The target is a type II toxin-antitoxin system HicA family toxin from Bacillota.

Target sequence: MPHYEKLYRKMKNNPKDVRFEDLEKLMTRVGGFETLPGKGDHVVFVHPDTGVQITVDTRGKRKPLKRYIVNDCLKLFDELNPDFGKEE

Starting nanobody (VHH), numbered sequentially along the chain: QLQLVESGGGLVQAGGSLRLSCTASGSNYNMGWFRQGPGKEREFVASILADGDSIYYVDSVKGRFTISRDNAKNTLYLQMNSLKSEDTAVYYCAAAEASTPSRYDHWGKGTRVTVSS

Structure prediction before any mutation:
């Protein structure tokens, strides 16, 4: 199983234990998002092809992200990558 | 429906400046600039949210480009300084209803910027 597919399923199954580094990897390396710096501990994901933009509170990157942040980002990921994890 | 009209594109020498404008109807939108260079995918350039204070830039333009808006005129601006040949692209104005996430579903036709070396 590809490394990113395993990462994705782990996040889906346990969104309360997701750190920003892992979310950033999925969103940027697979998801087609780019990162932009925001104010303070915030980072912005932008998907340039579709014009979707979301601001994420990273909580200083050392704490797990809030569950709703992970779920919101994964929802966007799923919308933009509907075939991810379904191909062999 | 919301209509976006860009202007201010043109031919400019490297190191020069241009100011892009985008006229929009309404002041409650998150606004952004995107660009598509020759043979490249569209990329994000800058955004300014409806609050007027949340401003974001892609790293490659930070310090050279300034996004701003004049809500009284319903106009979005992009001041482009210290232009490089890599900035050559069609620049698109985009708007999203002020929500999170922002979904830029209103797009202008674009204005061409060519930076000659």
């Amino acid at each position: 199983m590809p490394h990113y597919e395993k990462l994705y399923r782990k996040m889906k199954n346990n969104p309360k234990d997701v750190r920003f580094e892992d979310l950033e990897k999925l969103m940027t390396r697979v998801g087609g998002f780019e990162t932009l710096p925001g104010k303070g501990d915030h980072v912005v994901f932008v998907h340039p092809d579709t014009g979707v933009q979301i601001t994420v509170d990273t909580r200083g990157k050392r704490k797990p992200l809030k569950r709703y942040i992970v779920n919101d980002c994964l929802k966007l990921f799923d919308e933009l990558n509907p075939d991810f994890g379904k191909e062999e | 429906q919301l209509q976006l009209v860009e202007s201010g594109g043109g031919l400019v020498q490297a190191g020069g400046s241009l100011r892009l404008s985008c006229t929009a109807s309404g002041s409650n939108y998150n606004m952004g600039w995107f660009r598509q260079g020759p043979g490249k995918e569209r990329e994000f350039v800058a955004s300014i949210l409806a609050d007027g204070d949340s401003i974001y830039y892609v790293d490659s333009v930070k310090g050279r480009f300034t996004i701003s808006r004049d809500n009284a005129k319903n106009t979005l601006y992009l001041q482009m300084n210290s232009l490089k040949s890599e900035d050559t692209a069609v620049y698109y104005c985009a708007a999203a209803e002020a929500s999170t996430p922002s979904r830029y579903d209103h797009w202008g036709k674009g204005t061409r910027v060519t930076v000659s070396s």

All structures and binding outcomes here are computational predictions, not measurements.

What happens when the binder's Asp53 goes to Glu in CDR2 and its Tyr104 to His in CDR3?

Result: Predicted binding is greatly reduced, and the starting design remains the reference. Tyr104 packs against target Gly51 and Gln53 and hydrogen-bonds to both, while Asp53 only grazes target Lys39. The variant cannot be placed reliably on the target, so its contacts are unknown, and neither edit can be blamed alone.

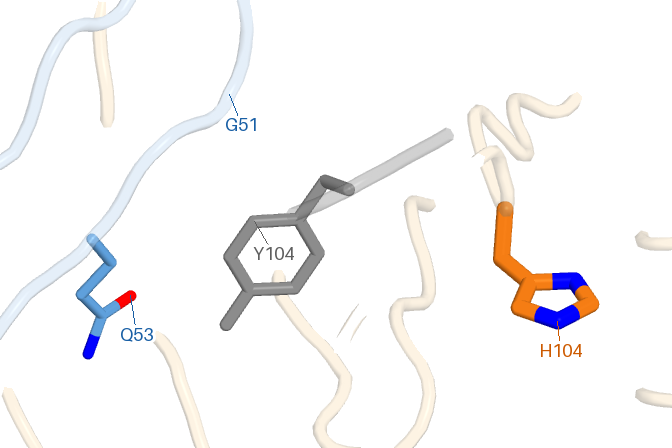
Tyr104 to His, overlaid on the reference pose near target Gly51 and Gln53, with the old side chain gray, the new one orange and target residues blue. These views use one predicted model apiece and draw its polar contacts as dashes; the discussion ignores those that don't recur across predictions.

What about two edits in the binder's CDR3, Thr100 to Tyr and Ser102 to Val?

Result: This is a better predicted binder, and both edits enter the reference. Where Thr100 hardly reaches target Ile54, Tyr100 packs against target Ile54 and Asp72. Val102 keeps the backbone hydrogen bond to target Gln53 and adds packing there, although binder Tyr104 loses its bond to that residue. Fuller surface coverage probably helps, but the two contributions cannot be separated.

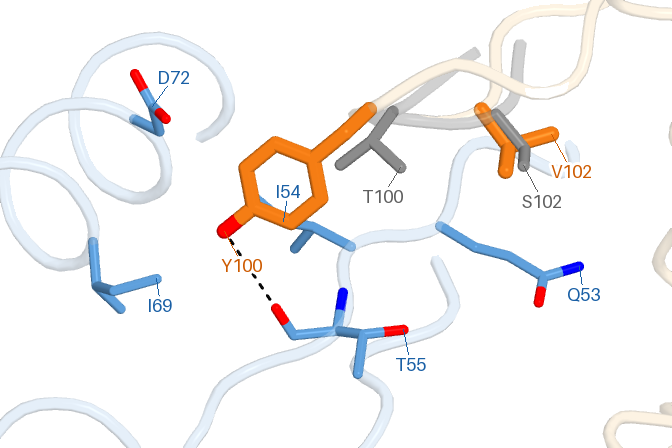
Thr100 to Tyr and Ser102 to Val, with target Gln53, Ile54 and Asp72.

How does editing Arg103 to Ala, in the same binder loop, affect the design?

Result: Predicted binding is sharply reduced. Arg103 forms a salt bridge with target Glu79, whereas alanine offers only a backbone hydrogen bond. Binder Val102 also loses its hold on target Gln53, suggesting that the charge pair helps position this stretch of loop.

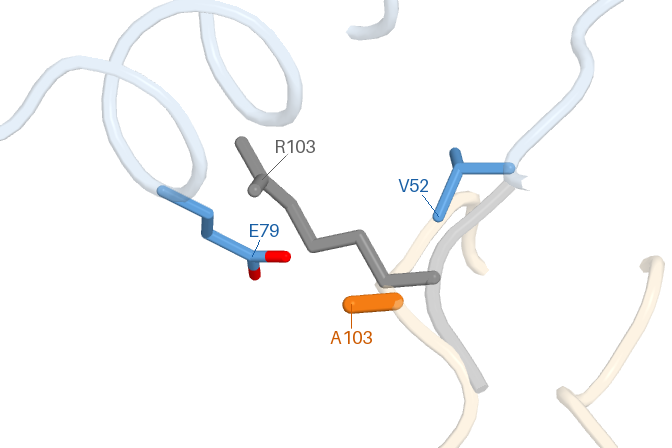
Arg103 to Ala near target Val52 and Glu79, with the reference overlaid on the new pose.

What follows from editing binder Tyr56 to Phe, on the strand leaving CDR2?

Result: The variant is a poorer predicted binder. In the reference, Tyr56 hydrogen-bonds to target Glu34 and lies against target Glu34, Leu36, Val46 and Pro48. Phenylalanine, lacking the hydroxyl, sits against target Gly38 and Val44 in a shifted pose, and binder Ser47 loses its bond to target Gln53. The hydroxyl may help hold the ring in place.

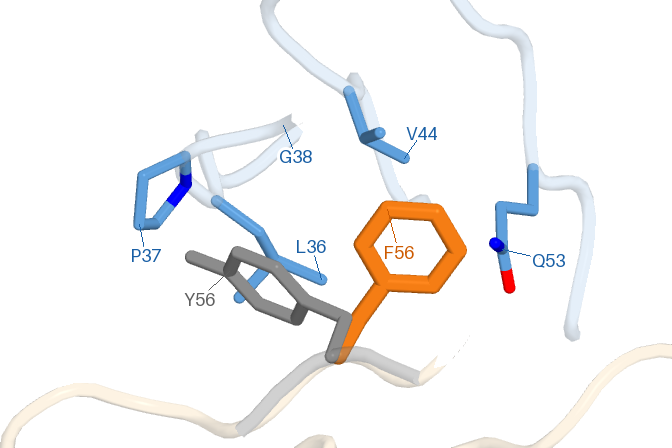
Tyr56 to Phe near target Gly38 and Val44, with the reference overlaid on the new pose.

How does a larger ring fare there, with Tyr56 to Trp?

Result: Predicted binding is reduced. Tryptophan covers the hydrophobic target residues Leu36, Val44 and Val46, but gives up the contacts with target Glu34 and Pro48. Binder Tyr104 regains its bond to target Gln53, which apparently does not compensate.

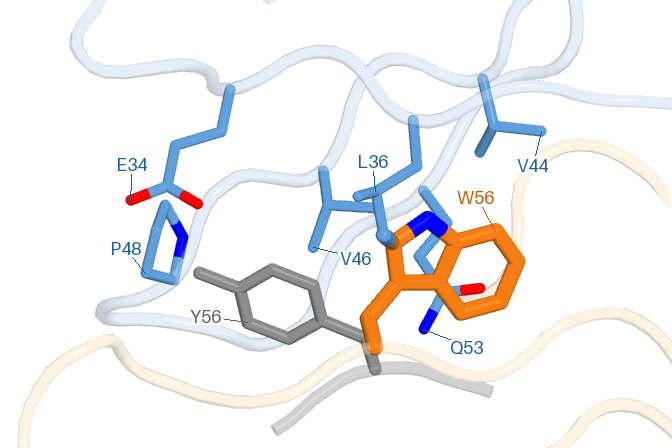
Tyr56 to Trp, with target Glu34, Leu36, Val44, Val46 and Pro48.

What does binder Ser47 to Gly do, on the strand leading into CDR2?

Result: It makes a poorer predicted binder. Serine hydrogen-bonds to target Gln53, while glycine makes no lasting contact with the target. Losing that small polar link is the likely cost.

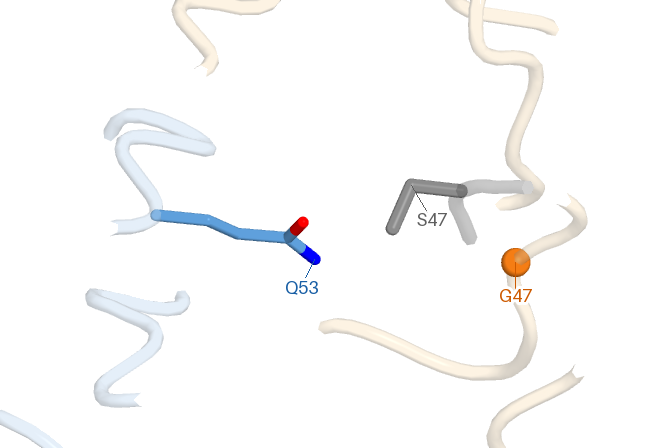
Ser47 to Gly, beside target Gln53.

What if the binder takes Tyr56 to Met together with Tyr100 to Arg?

Result: The pair reduces predicted binding. Met56 packs only against target Val44, without tyrosine's bond to target Glu34. Arg100 stays against target Ile54 and trades packing on target Asp72 for a hydrogen bond to the backbone of target Thr55. The loss fits the other edits at position 56, though either edit could contribute.

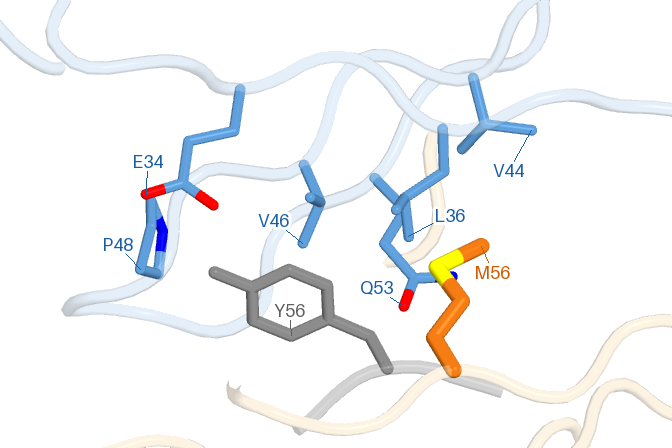
Tyr56 to Met, with target Glu34, Leu36, Val44 and Val46.

How does a positive charge fare, with binder Tyr56 to Arg?

Result: Predicted binding is reduced here too. Arginine lies along target Leu36 and Val44 and hydrogen-bonds to the backbone of target Pro37, and the pose shifts. Despite its charge, it forms no salt bridge with target Glu34, so it seems unable to take over tyrosine's role.

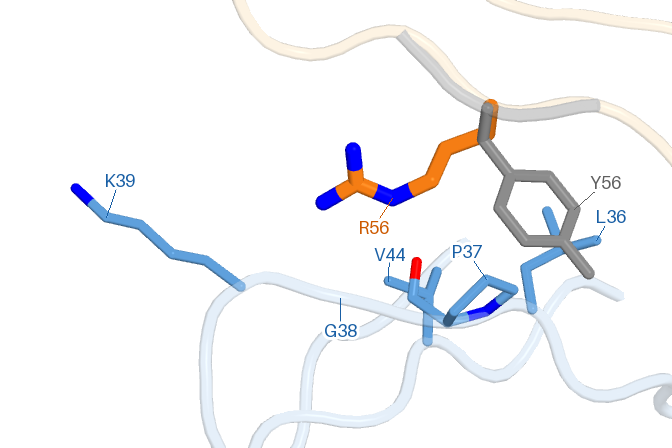
Tyr56 to Arg near target Leu36, Pro37 and Val44, with the reference overlaid on the new pose.

What is the effect of Ser54 to Leu in the binder's CDR2?

Result: Predicted binding is greatly improved, and Leu54 joins Tyr100 and Val102 in the reference. Serine merely brushes target Val44, whereas leucine packs against both Leu36 and Val44 on the target's strands. Burying these nonpolar side chains together probably accounts for the gain.

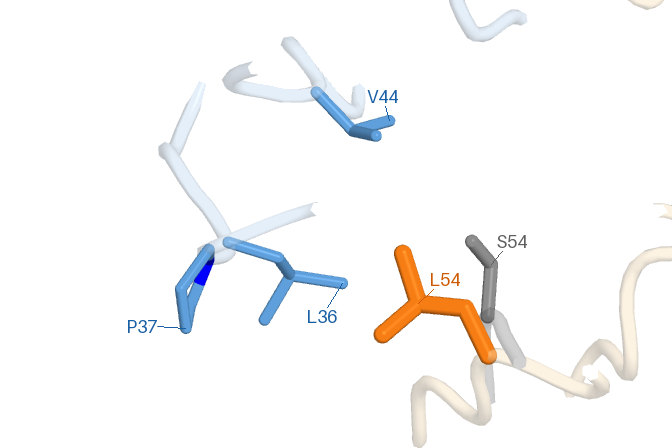
Ser54 to Leu, with target Leu36, Pro37 and Val44.

What happens with Val102 to His in the binder's CDR3?

Result: This is a far poorer predicted binder. Valine packs against target Gln53 and pairs with its backbone. The histidine variant has no dependable pose, so contacts cannot explain the loss, though a bulkier, more polar ring may fit badly so close to the target strand.

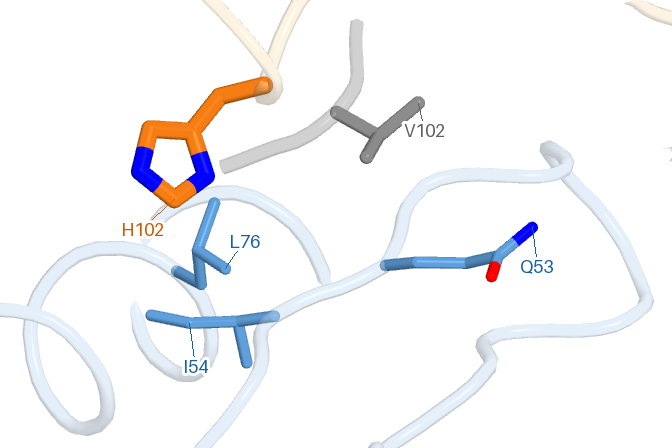
Val102 to His, overlaid on the reference pose near target Gln53, Ile54 and Leu76.

How does Tyr56 to Arg behave now that the binder carries Leu54?

Result: Predicted binding is greatly reduced. The edit removes the tyrosine that bonds to target Glu34 and rests on target Val46 and Pro48, and no reliable pose emerges. Leu54 evidently does not make arginine acceptable here.

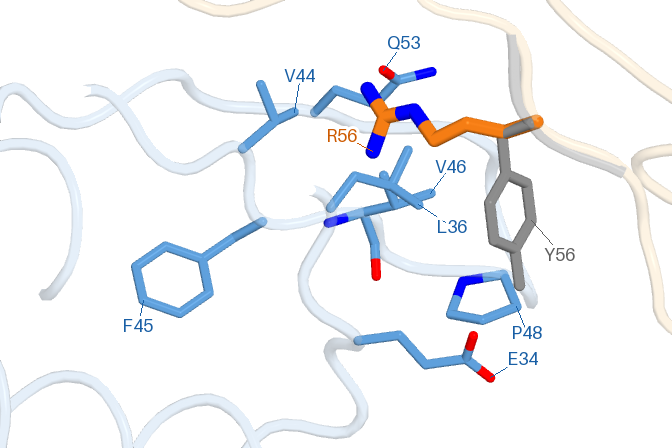
Tyr56 to Arg, overlaid on the reference pose near target Glu34, Val46 and Pro48.

What comes of combining Val102 to Ser with Arg103 to Leu in the binder?

Result: The combination is a much poorer predicted binder. Ser102 loses the backbone pairing with target Gln53, and Leu103 packs against target Val52 and Leu80 in place of the salt bridge to target Glu79. The pose shifts, and a new salt bridge from binder Asp53 to target Lys39 does not offset the losses. The pattern resembles Arg103 to Ala, but neither edit is isolated here.

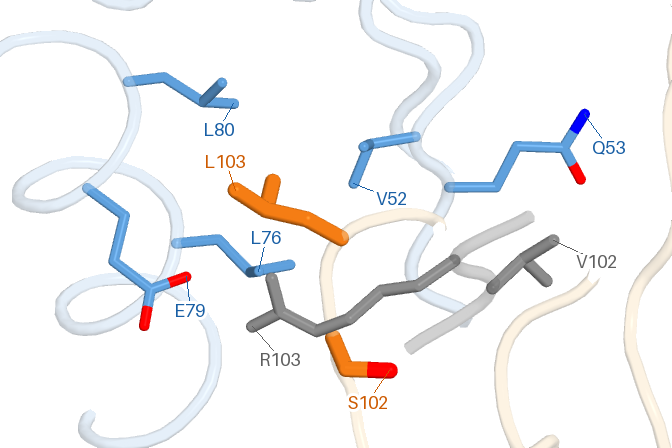
Val102 to Ser and Arg103 to Leu, with target Val52, Gln53, Glu79 and Leu80.

What does Tyr100 to Lys do in the binder's CDR3?

Result: Predicted binding is essentially unchanged, and the reference keeps tyrosine. Tyr100 at this stage packs against target Ile54 and Thr55. Lysine leaves Ile54 but stays against Thr55 and hydrogen-bonds to its backbone, which looks like an even exchange.

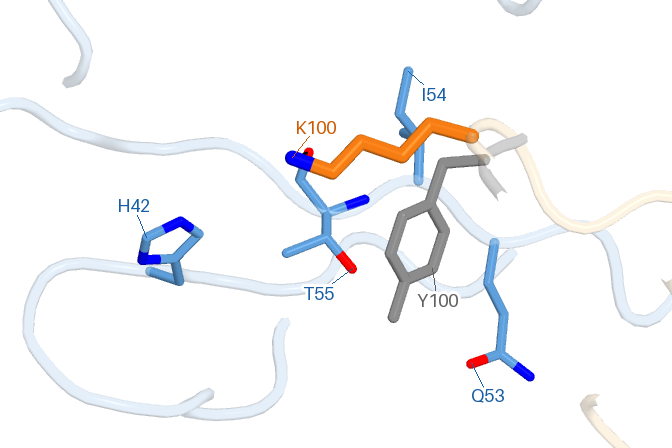
Tyr100 to Lys, with target Ile54 and Thr55.

How does the binder respond to Tyr104 to Gln?

Result: Its predicted binding is strongly reduced. The tyrosine rests on target Gly51, where the absence of a side chain can let a flat ring approach the backbone. The variant's placement is too uncertain to read contacts from, as with the earlier variant containing His104, which suggests that this large ring helps seat the binder.

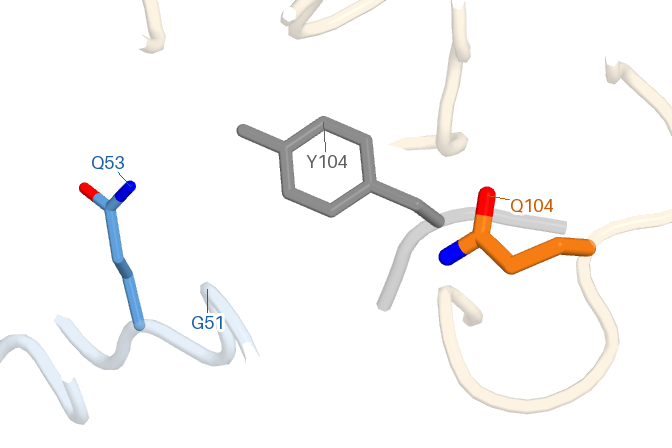
Tyr104 to Gln, overlaid on the reference pose near target Gly51 and Gln53.

What about an aromatic side chain in the binder's CDR2, with Leu54 to Tyr?

Result: The edit gives a poorer predicted binder. Tyrosine keeps contact with target Val44, reaches target Gly38 and bonds to the backbone of target Lys39, which also gains a salt bridge with binder Asp53. Like serine, however, it misses target Leu36, so covering that residue may matter more than the added polar contacts.

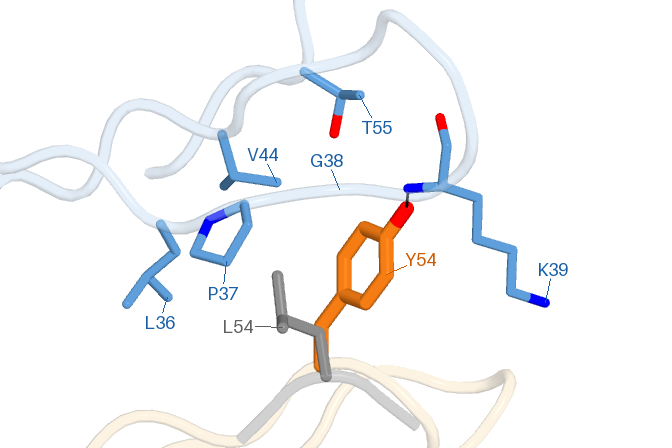
Leu54 to Tyr, with target Leu36, Gly38, Lys39 and Val44.

What follows from Pro101 to Ile in the binder's CDR3?

Result: Predicted binding is improved, and Ile101 is carried into the reference. Proline touches target Leu76, whereas isoleucine packs against Ile54 on a target strand and Asp72 on a target helix. Binder Tyr100 also gains backbone pairing with target Thr55, packing against target Tyr68 and a hydrogen bond to target Asp72. Removing proline's backbone constraint may let the loop settle more closely.

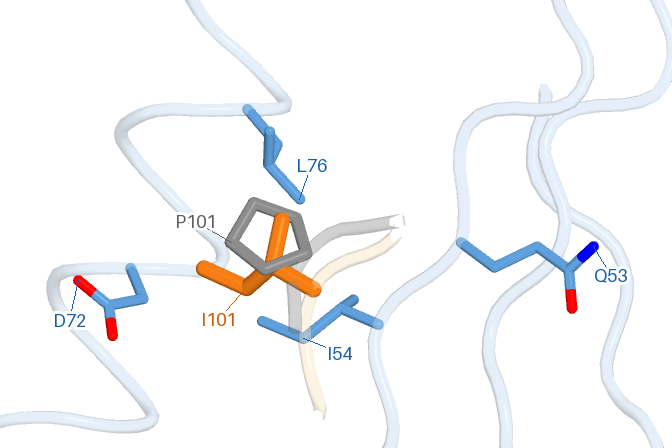
Pro101 to Ile, with target Ile54, Asp72 and Leu76.

How does a longer, acidic side chain fare, with binder Ser47 to Glu?

Result: Predicted binding is greatly reduced. Glutamate still hydrogen-bonds to target Gln53 and adds packing against it and target Gly51. However, binder Leu54 loses contact with target Val44, and binder Tyr56 no longer packs against target Glu34. The larger, charged side chain plausibly disturbs the fit of that neighbouring patch.

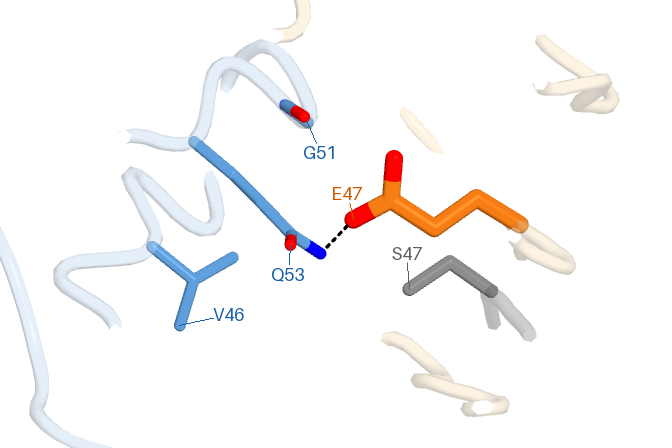
Ser47 to Glu, with target Val46, Gly51 and Gln53.

The best design overall carries Ser54 to Leu, Thr100 to Tyr, Pro101 to Ile and Ser102 to Val. It is a far better predicted binder than the starting nanobody, and its interface is modelled with confidence.

Final sequence: QLQLVESGGGLVQAGGSLRLSCTASGSNYNMGWFRQGPGKEREFVASILADGDLIYYVDSVKGRFTISRDNAKNTLYLQMNSLKSEDTAVYYCAAAEASYIVRYDHWGKGTRVTVSS

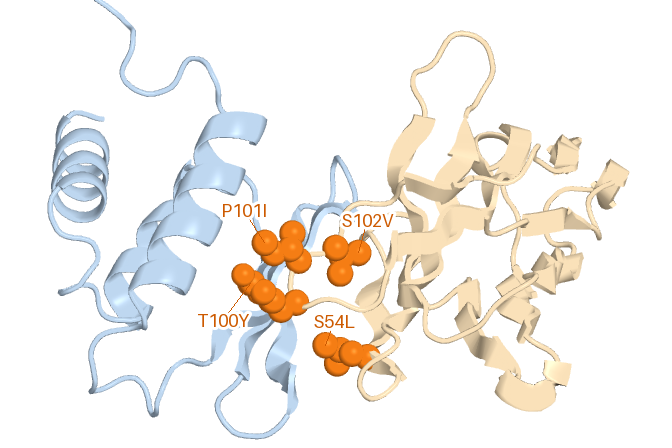
The whole final complex, with the target pale blue, the binder pale orange and side chains that differ from the start as orange spheres.

Against this target, the predictions favor a CDR3 that pairs its backbone with the target strand at Gln53 and Thr55, through binder positions 102 and 100, and covers the adjacent surface. Binder Ile101 supplies branched hydrophobic packing on target Ile54, with compact Val102 beside it. Position 100 appears more tolerant, although lysine matches tyrosine in a design that still has Pro101 and is untested with Ile101. The loop also favors positive Arg103 opposite target Glu79 and aromatic Tyr104 over target Gly51.

Around CDR2, the predictions favor aliphatic Leu54 on target Leu36 and Val44, Tyr56 for both ring packing and a hydrogen bond to target Glu34, and small, polar Ser47 facing target Gln53. They disfavor replacing binder Tyr56, Arg103 or Tyr104, as well as histidine at 102, serine or tyrosine at 54, and glycine or glutamate at 47. An added contact is best judged alongside what it displaces elsewhere in the interface.